Side-chain substitutions in a nanobody against an ATPase domain

A phenylalanine in a glycine-rich loop marked one edge of an otherwise largely helical site. It belonged to the target, a histidine kinase/HSP90-like ATPase domain-containing protein from the Rhizobium/Agrobacterium group.

Target sequence: MTALSASSTVWIDAANRIKRLSVAAGFSVDHSGKFVAALSELIGNIIDHSQRPETGYIAFHIEPRRLELIVADRGVGILTSLNSNPEYAKLSDHGRAIELALSEGISRYPKEDGHGFGFRPLFVGLANIARSLRFRSGDHCREVARDSDGPPLSRTYELAVLDGFFCAVTCEV

Starting nanobody: EVQLVESGGGLVQAGESLRLSCAASGSSGESLMPGWYRQPPGKQREGVAAIYLFGTTNYAESVKGRFAISKANAKNTVYLQMNSLRPEDTAVYYCKVLANIRYYWGQGTQVTVSS

Modelled complex:
């Protein structure tokens, strides 16, 4: 388990470990690069949007042909972050906030400073091996899951309140 | 602290090429996600290209196939090769790196593409 720290050395060490261990676990070199790309963008979101980047953490677990990655913080959360944009200042539902942030993060930034690639490495780069994506903020979770080669299924539902932002990714080959 | 200096901007005609450079100086030069961003006149800053620690790249759809990001780690420099430029590519171009748990931005370089 690796926590995000004030030093970029910890992040680079985690990225190197993820690359090495994921290849040893049976993922392609191409997949390993995409895990690191996804990790990098999620860390950037903590820095840009949480207002408490020191609370950020990453965790990963790698076993044969399976990878789990968690990126989280205990910052202001998605709704509060979106409210800072005048376009979304009246948004009040955490579920809608998550859905909007994911939609905007694939095509454009949810924030004014133009963070362009946000969730694209996760949803586009890892699309063919991702089995589960879970996003939590406030009192909602959005889950995107794929049980087989069929289309992914998604739903947004209420859960107990969680400070900040949480993303969990499961990939299998 | 990390300081970034962009260069290579200028005025060109549609269809021409430019190569932008971003030289990093300061403490650590290593970054998870060096990238190029642009702010077109009167519009929000948008991502153009990113290159990640192990060479995976990502591009805005509008520039795929025309722009190429690369890096020279030994020189702490990130490049953006811009081919087949269009008037819509007119913007101030910024480089950005992630280091020391924060983003660092360059001051920007103007690219103007006339029709």
């Amino acid at each position: 388990m690796t926590a995000l720290s004030a030093s970029s050395t910890v992040w680079i060490d985690a990225a190197n470990r993820i690359k090495r261990l994921s290849v040893a676990a049976g993922f392609s070199v191409d997949h390993s690069g995409k895990f690191v790309a996804a990790l990098s963008e999620l860390i950037g979101n903590i820095i840009d949007h949480s207002q408490r980047p020191e609370t950020g953490y990453i965790a990963f677990h790698i076993e044969p042909r399976r990878l789990e990655l968690i990126v989280a913080d205990r910052g202001v959360g998605i709704l509060t972050s979106l409210n800072s944009n005048p376009e979304y200042a009246k948004l009040s539902d955490h579920g809608r906030a998550i859905e909007l942030a994911l939609s905007e993060g694939i095509s454009r930034y949810p924030k004014e400073d133009g963070h362009g690639f946000g969730f694209r490495p996760l949803f586009v780069g890892l699309a063919n091996i991702a089995r589960s994506l879970r996003f939590r903020s406030g009192d909602h979770c959005r889950e995107v899951a794929r049980d087989s080669d069929g289309p992914p299924l998604s739903r947004t539902y209420e859960l107990a309140v969680l400070d900040g932002f949480f993303c969990a990714v499961t990939c299998e080959v | 602290e990390v300081q970034l200096v962009e260069s290579g901007g200028g005025l060109v005609q549609a269809g021409e090429s430019l190569r932008l450079s971003c030289a990093a100086s300061g403490s650590s030069g290593e970054s998870l996600m060096p990238g190029w961003y642009r702010q077109p006149p009167g519009k929000q800053r948008e991502g153009v290209a990113a290159i990640y620690l192990f060479g995976t790249t990502n591009y805005a759809e509008s520039v795929k196939g025309r722009f190429a990001i690369s890096k020279a780690n030994a020189k702490n420099t990130v490049y953006l090769q811009m081919n087949s430029l269009r008037p819509e590519d007119t913007a101030v171009y910024y480089c950005k790196v992630l280091a020391n748990i924060r983003y660092y931005w360059g001051q920007g370089t103007q690219v103007t593409v006339s029709s």

Every structure and effect on binding described here came from computation, not experiment. Numbering is sequential along each chain rather than by an antibody scheme. All substitutions were made in the nanobody, each time on the best design so far, called the reference.

1. Tyr103→Ala removed a CDR3 ring that lay against target Gly44, Ile47 and Asp48. Predicted binding rose, and this design became the reference. Alanine only grazed target Ile47 and Asp48, but binder Leu53, Ile101 and Trp105 gained contacts with target Ile12, Glu54 and Gly114, respectively. The bulky ring had probably kept other residues from settling against the surface.

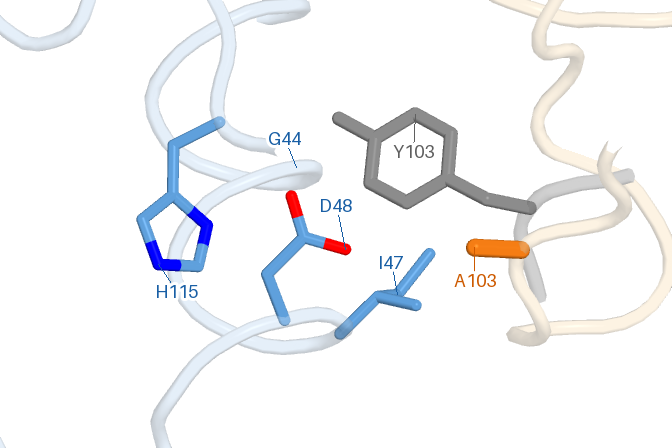
Tyr103→Ala beside target Gly44, Ile47 and Asp48, with the old side chain gray, the new one orange and target residues blue. Here and below, any dashes link polar atoms that lie close in one sampled model; the discussion ignores those that don't recur across predictions.

2. Glu30→Leu/Leu32→Tyr/Asn58→Glu/Tyr59→Arg altered CDR1 and CDR2. Leu32 had rested on target Trp11, Ser40 and Ile43, and Asn58 on target Phe117, while Glu30 and Tyr59 brushed target Ile12 and Phe117, respectively. The modelled binder was far less sticky, and the reference stood. No reliable pose emerged, so contacts could not explain the loss.

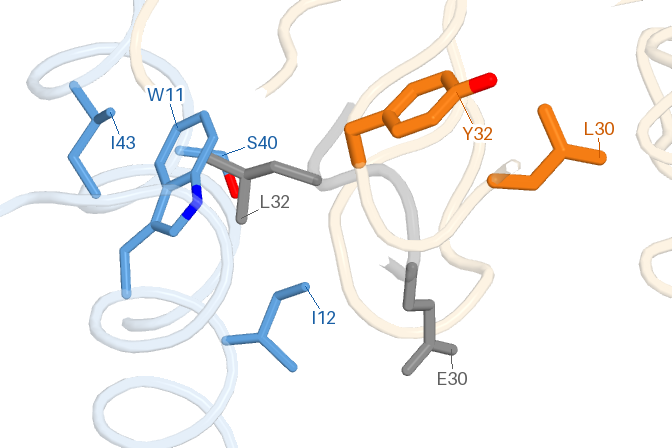
Leu32→Tyr and Glu30→Leu near target Trp11, Ile12, Ser40 and Ile43.

3. Leu32→Phe/Ala50→Leu/Phe54→His/Arg102→Tyr spanned all three CDRs. Besides the Leu32 contacts, it involved Ala50 on target Phe117, Phe54 on target Ala15, Asn16, Lys19 and Val36, and Arg102 at the edge of target Ile47. The set appeared neutral in the prediction and was not kept. In a shifted pose, Phe32 met target Ser8 and Trp11, and His54 met target Lys19, Gly33 and Val36; the other two positions kept their partners. New hydrogen bonds from the binder backbone to target Ser8 and Ser40 may have offset lost packing.

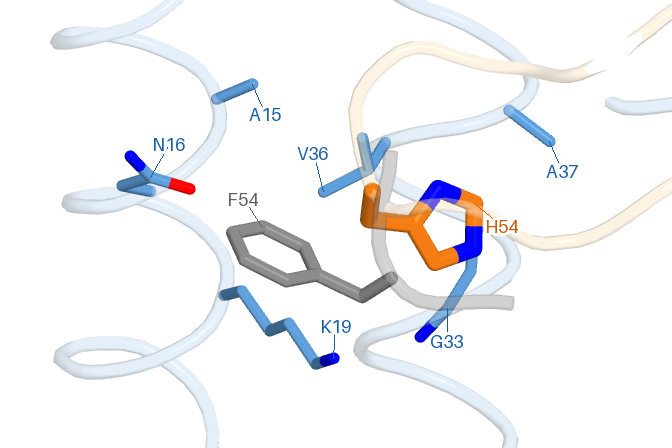
Phe54→His among target Ala15, Asn16, Lys19, Gly33 and Val36.

4. Met33→Phe/Asn58→Tyr/Leu98→His/Ile101→Leu replaced a methionine on target Ser40 and Glu41, an asparagine on target Phe117, a leucine on target Ile47 and an isoleucine on target Glu54. The computed interaction was stronger, making this the new reference. Phe33 kept the same partners, while Tyr58 extended from target Phe117 to Pro121 and Gly125. His98 lay on target Gly44, Ile47 and Asp48, hydrogen-bonding to the last, and Leu101 moved to target Leu4, Ser5, Ala6 and Pro53. Binder Thr56 gained a hydrogen bond to the target Gly33 backbone, and binder Glu61 a salt bridge to target Arg120. Broader packing and better polar pairing probably helped, though no single substitution could be credited.

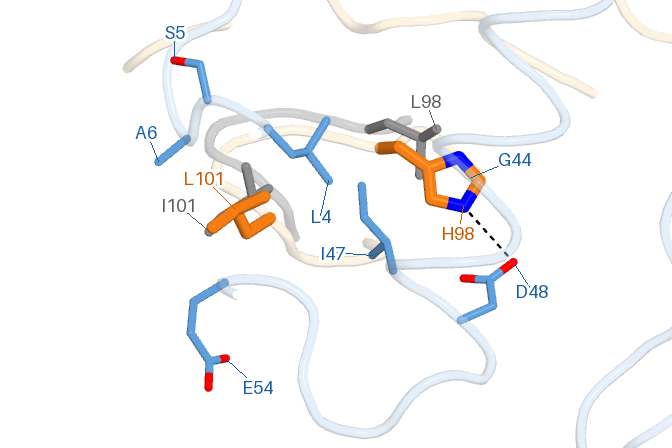
Ile101→Leu and Leu98→His with target Leu4, Ser5, Ala6, Ile47, Asp48 and Glu54.

5. Tyr52→Gln replaced a CDR2 ring that covered target Ala37, Ser40 and Glu41 and hydrogen-bonded to Glu41. The prediction was strongly unfavorable. Glutamine still touched target Ala37 and bonded to Ser40, but lost Glu41, and binder Tyr37 left target His115 and Gly116. A new hydrogen bond apparently could not replace a ring that both packed and reached the carboxylate.

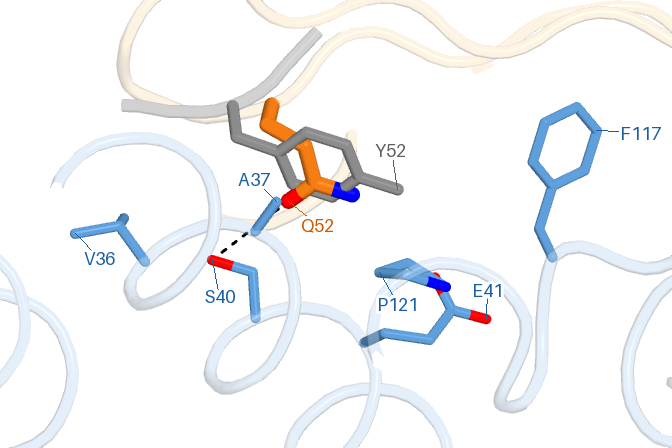
Tyr52→Gln facing target Ala37, Ser40 and Glu41.

6. Leu32→Ser shortened a CDR1 side chain nestled against target Trp11 and Ile43. This variant was expected to bind less tightly than the reference. Serine made no lasting contact, and binder Phe33 left target Glu41 for the vacated spot. This hydrophobic patch probably needed more nonpolar surface than serine offered.

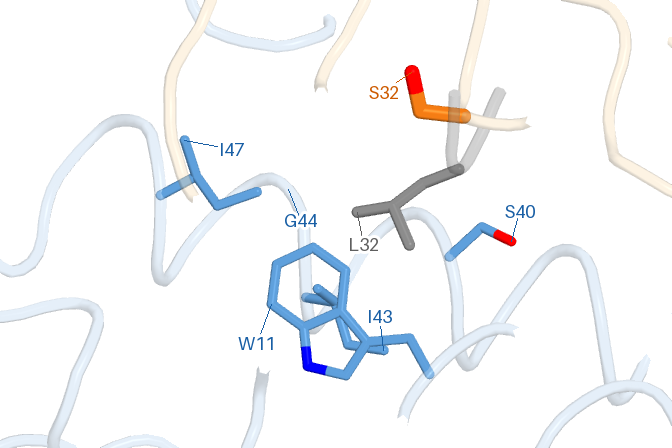
Leu32→Ser near target Trp11, Ser40 and Ile43.

7. Phe54→Asp put a charge where a CDR2 ring had lain across target Ala15, Asn16, Lys19 and Val36. Binding dropped sharply in the model. Aspartate formed a salt bridge with target Lys19 and still touched Val36, but lost Ala15 and Asn16, while binder Ala50 parted from target Phe117. The ion pair probably repaid neither the lost packing nor the cost of stripping water from a carboxylate.

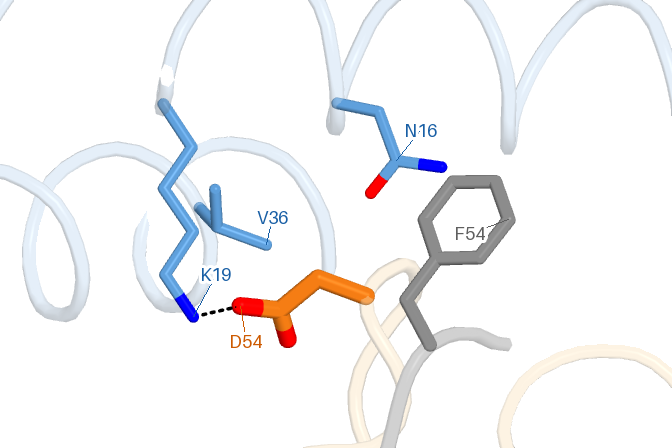
Phe54→Asp with target Asn16, Lys19 and Val36, the old binder superimposed on the new pose.

8. Glu30→Asp/Tyr58→Arg/His98→Arg/Asn100→Val changed residues contacting target Ile12, the Phe117 patch, the Asp48 patch and, faintly, Ala6, in that order. The binder was predicted to be much less sticky. The pose moved, and although Arg98 formed a salt bridge with target Asp48, Arg58 only skimmed target Glu41 and Pro121, and Asp30 and Val100 scarcely reached target Ser8. Binder Leu32 also lost target Trp11 and Ile43. Lost packing plausibly outweighed the added charge pair.

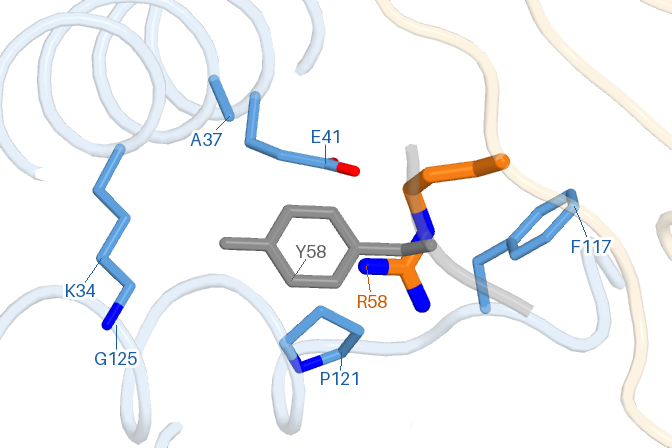
Tyr58→Arg near target Glu41, Phe117, Pro121 and Gly125.

9. Arg102→Ser trimmed a CDR3 residue that only brushed target Ile47. The computed effect appeared neutral, and the reference was retained. Serine made the same marginal contact, suggesting that this side chain contributed little.

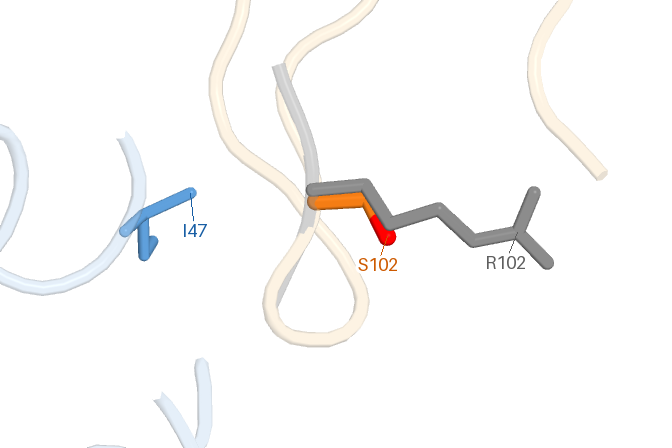
Arg102→Ser beside target Ile47.

10. Leu101→Met lengthened the CDR3 residue lying on target Leu4, Ser5, Ala6 and Pro53. The modelled interaction was neither appreciably stronger nor weaker, so leucine stayed. Methionine touched target Ala6, Ser7, Trp11 and Pro53, and its backbone hydrogen-bonded to target Ser8. It seemed to trade one set of contacts for a comparable one.

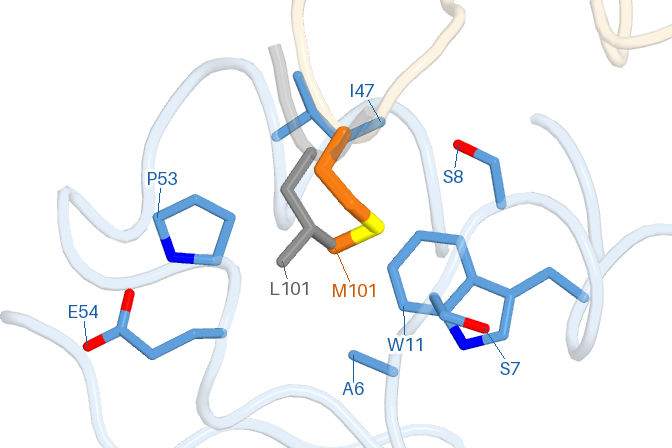
Leu101→Met among target Ala6, Ser7, Ser8, Trp11 and Pro53.

11. Leu32→Ser/Ala50→Tyr/Tyr58→His/Lys96→His replaced the leucine on target Trp11 and Ile43, two residues on target Phe117, and the lysine paired with target Asp48. The result was computed to be highly unfavorable. The binder could not be placed with confidence, leaving no contacts to interpret. Ser32 had been detrimental alone, but the share of the others was unknown.

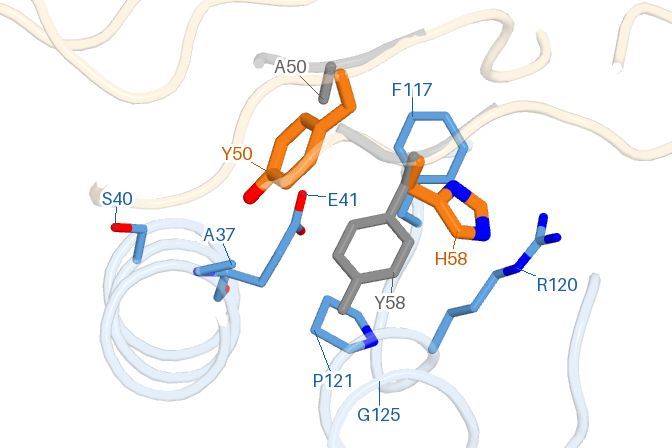
Tyr58→His and Ala50→Tyr near target Phe117, Arg120 and Pro121, the variant superimposed on the earlier design's pose.

12. Leu32→Met exchanged the branched side chain on target Trp11 and Ile43 for an unbranched one. The variant was predicted to bind far less tightly than the reference. Methionine lay on target Ile12 instead, and binder Thr56 lost target Gly33 and Ala37. Shape therefore seemed to matter as well as hydrophobicity.

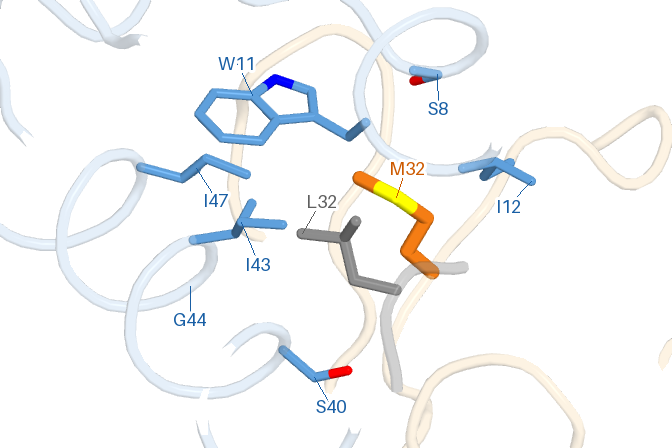
Leu32→Met with target Trp11, Ile12 and Ile43.

13. Ala103→Ile enlarged a residue that lightly touched target Ile47 and Asp48. Predicted binding fell. Isoleucine pressed against target Asp48, setting hydrocarbon beside a charge that binder Lys96 and His98 already engaged. Since alanine had also outperformed tyrosine, this position probably suited a small residue.

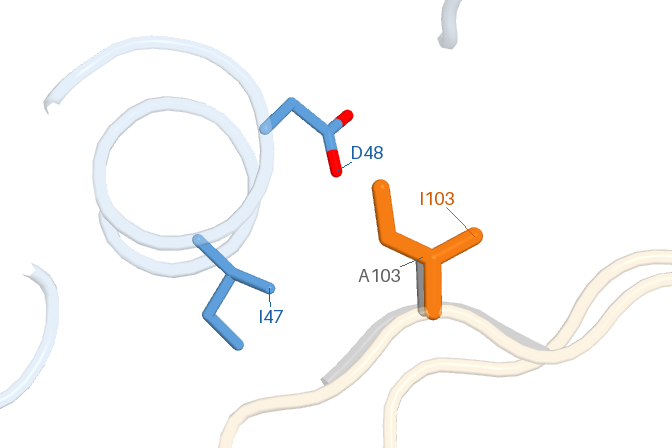
Ala103→Ile beside target Ile47 and Asp48.

14. Leu32→Val/Phe33→Leu/Leu53→Phe/Thr56→Lys altered the CDR1 pair on target Trp11, Ile43, Ser40 and Glu41, a leucine grazing target Ala15 and Val36, and the threonine bonded to target Gly33. The modelled binder became far less sticky. In an altered pose, Phe53 spread over target Ile12, Ala15, Val36, Ser40 and Ile43, but Val32 met only target Ser8, Leu33 only target Ser40, and Lys56 found no stable partner. The salt bridge to target Arg120 also vanished. One well-packed ring apparently could not offset these scattered losses.

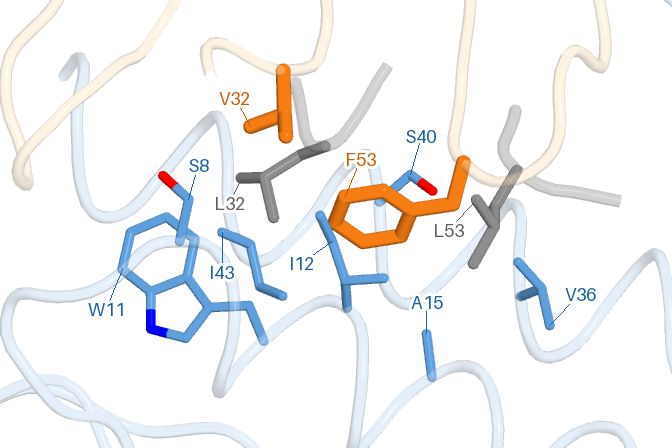
Leu53→Phe and Leu32→Val among target Ser8, Trp11, Ile12, Val36 and Ile43.

15. Tyr52→Arg/Phe54→Trp/Tyr58→Ile/Ala99→Leu replaced the CDR2 rings lying around target Glu41, Val36 and Phe117, along with an alanine that had no steady contact. The set appeared to compromise predicted binding severely. No dependable pose was found, so the cause remained uncertain, although the loss of Tyr52 was a plausible contributor.

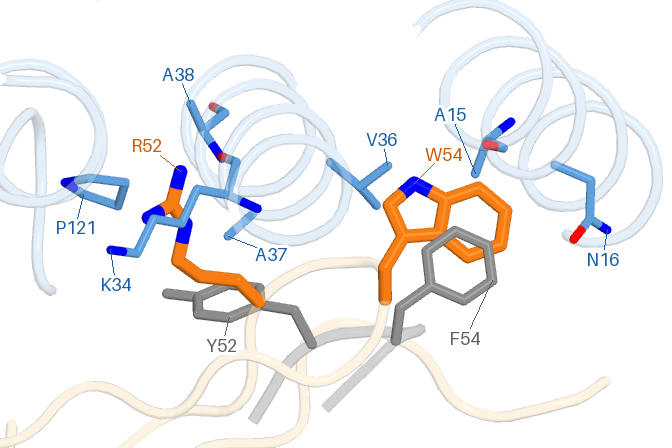
Phe54→Trp and Tyr52→Arg near target Ala15, Asn16, Val36 and Ala37, the variant superimposed on the earlier design's pose.

16. Tyr52→Glu placed an acid where the ring had met target Ala37, Ser40 and Glu41. Relative to the reference, the computed interaction was far weaker. The binder shifted, Glu52 retained only target Ala37, and binder Thr56 lost its hydrogen bond. Repulsion from target Glu41 may have contributed, but neutral glutamine had also fared badly, pointing to the missing tyrosine as the common cause.

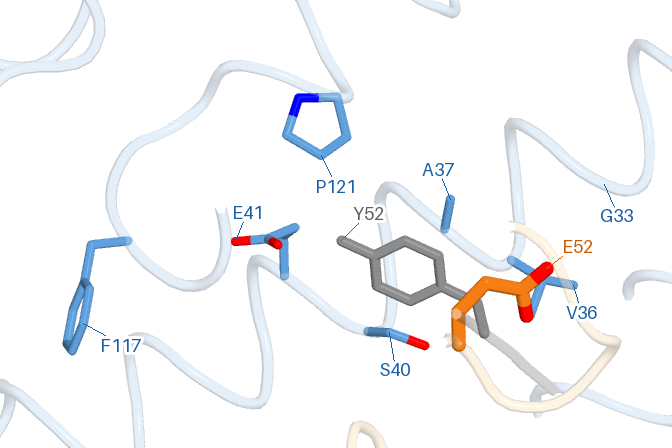
Tyr52→Glu facing target Ala37, Ser40 and Glu41.

The best design overall was design 4, which carried Met33→Phe/Asn58→Tyr/Leu98→His/Ile101→Leu/Tyr103→Ala. It had a confidently modelled interface and was predicted to bind far better than the starting nanobody.

Final sequence: EVQLVESGGGLVQAGESLRLSCAASGSSGESLFPGWYRQPPGKQREGVAAIYLFGTTYYAESVKGRFAISKANAKNTVYLQMNSLRPEDTAVYYCKVHANLRAYWGQGTQVTVSS

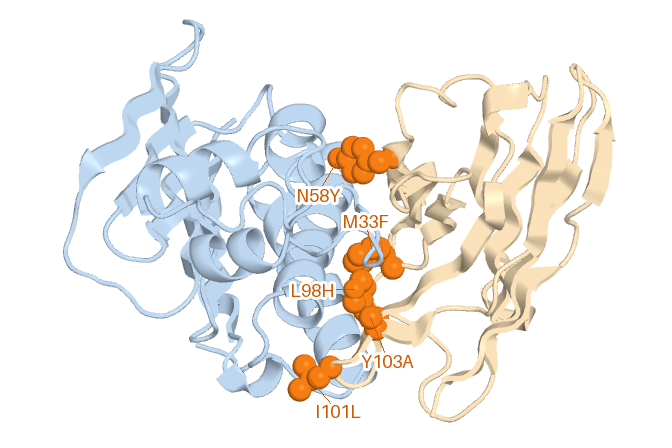
The final complex, with the target pale blue, the binder pale orange and side chains that differ from the start as orange spheres.

The predictions favored a binder with tyrosine at 52 to cover target Ala37 and Ser40 and bond to Glu41, a ring at 54 against target Lys19 and Val36, leucine at 32 on target Trp11 and Ile43, and a small residue at 103. Single substitutions supported each of these preferences, although Phe32 and His54 were tolerated within one combined design. Binder Phe33, Tyr58, His98 and Leu101 were favored as a group, alongside polar links from binder Thr56, Glu61 and Lys96 to target Gly33, Arg120 and Asp48, respectively. Binder position 101 accepted methionine, and 102 accepted serine. The predictions argued against glutamine or glutamate at 52, serine or methionine at 32, bulk at 103, and giving up aromatic packing for a salt bridge.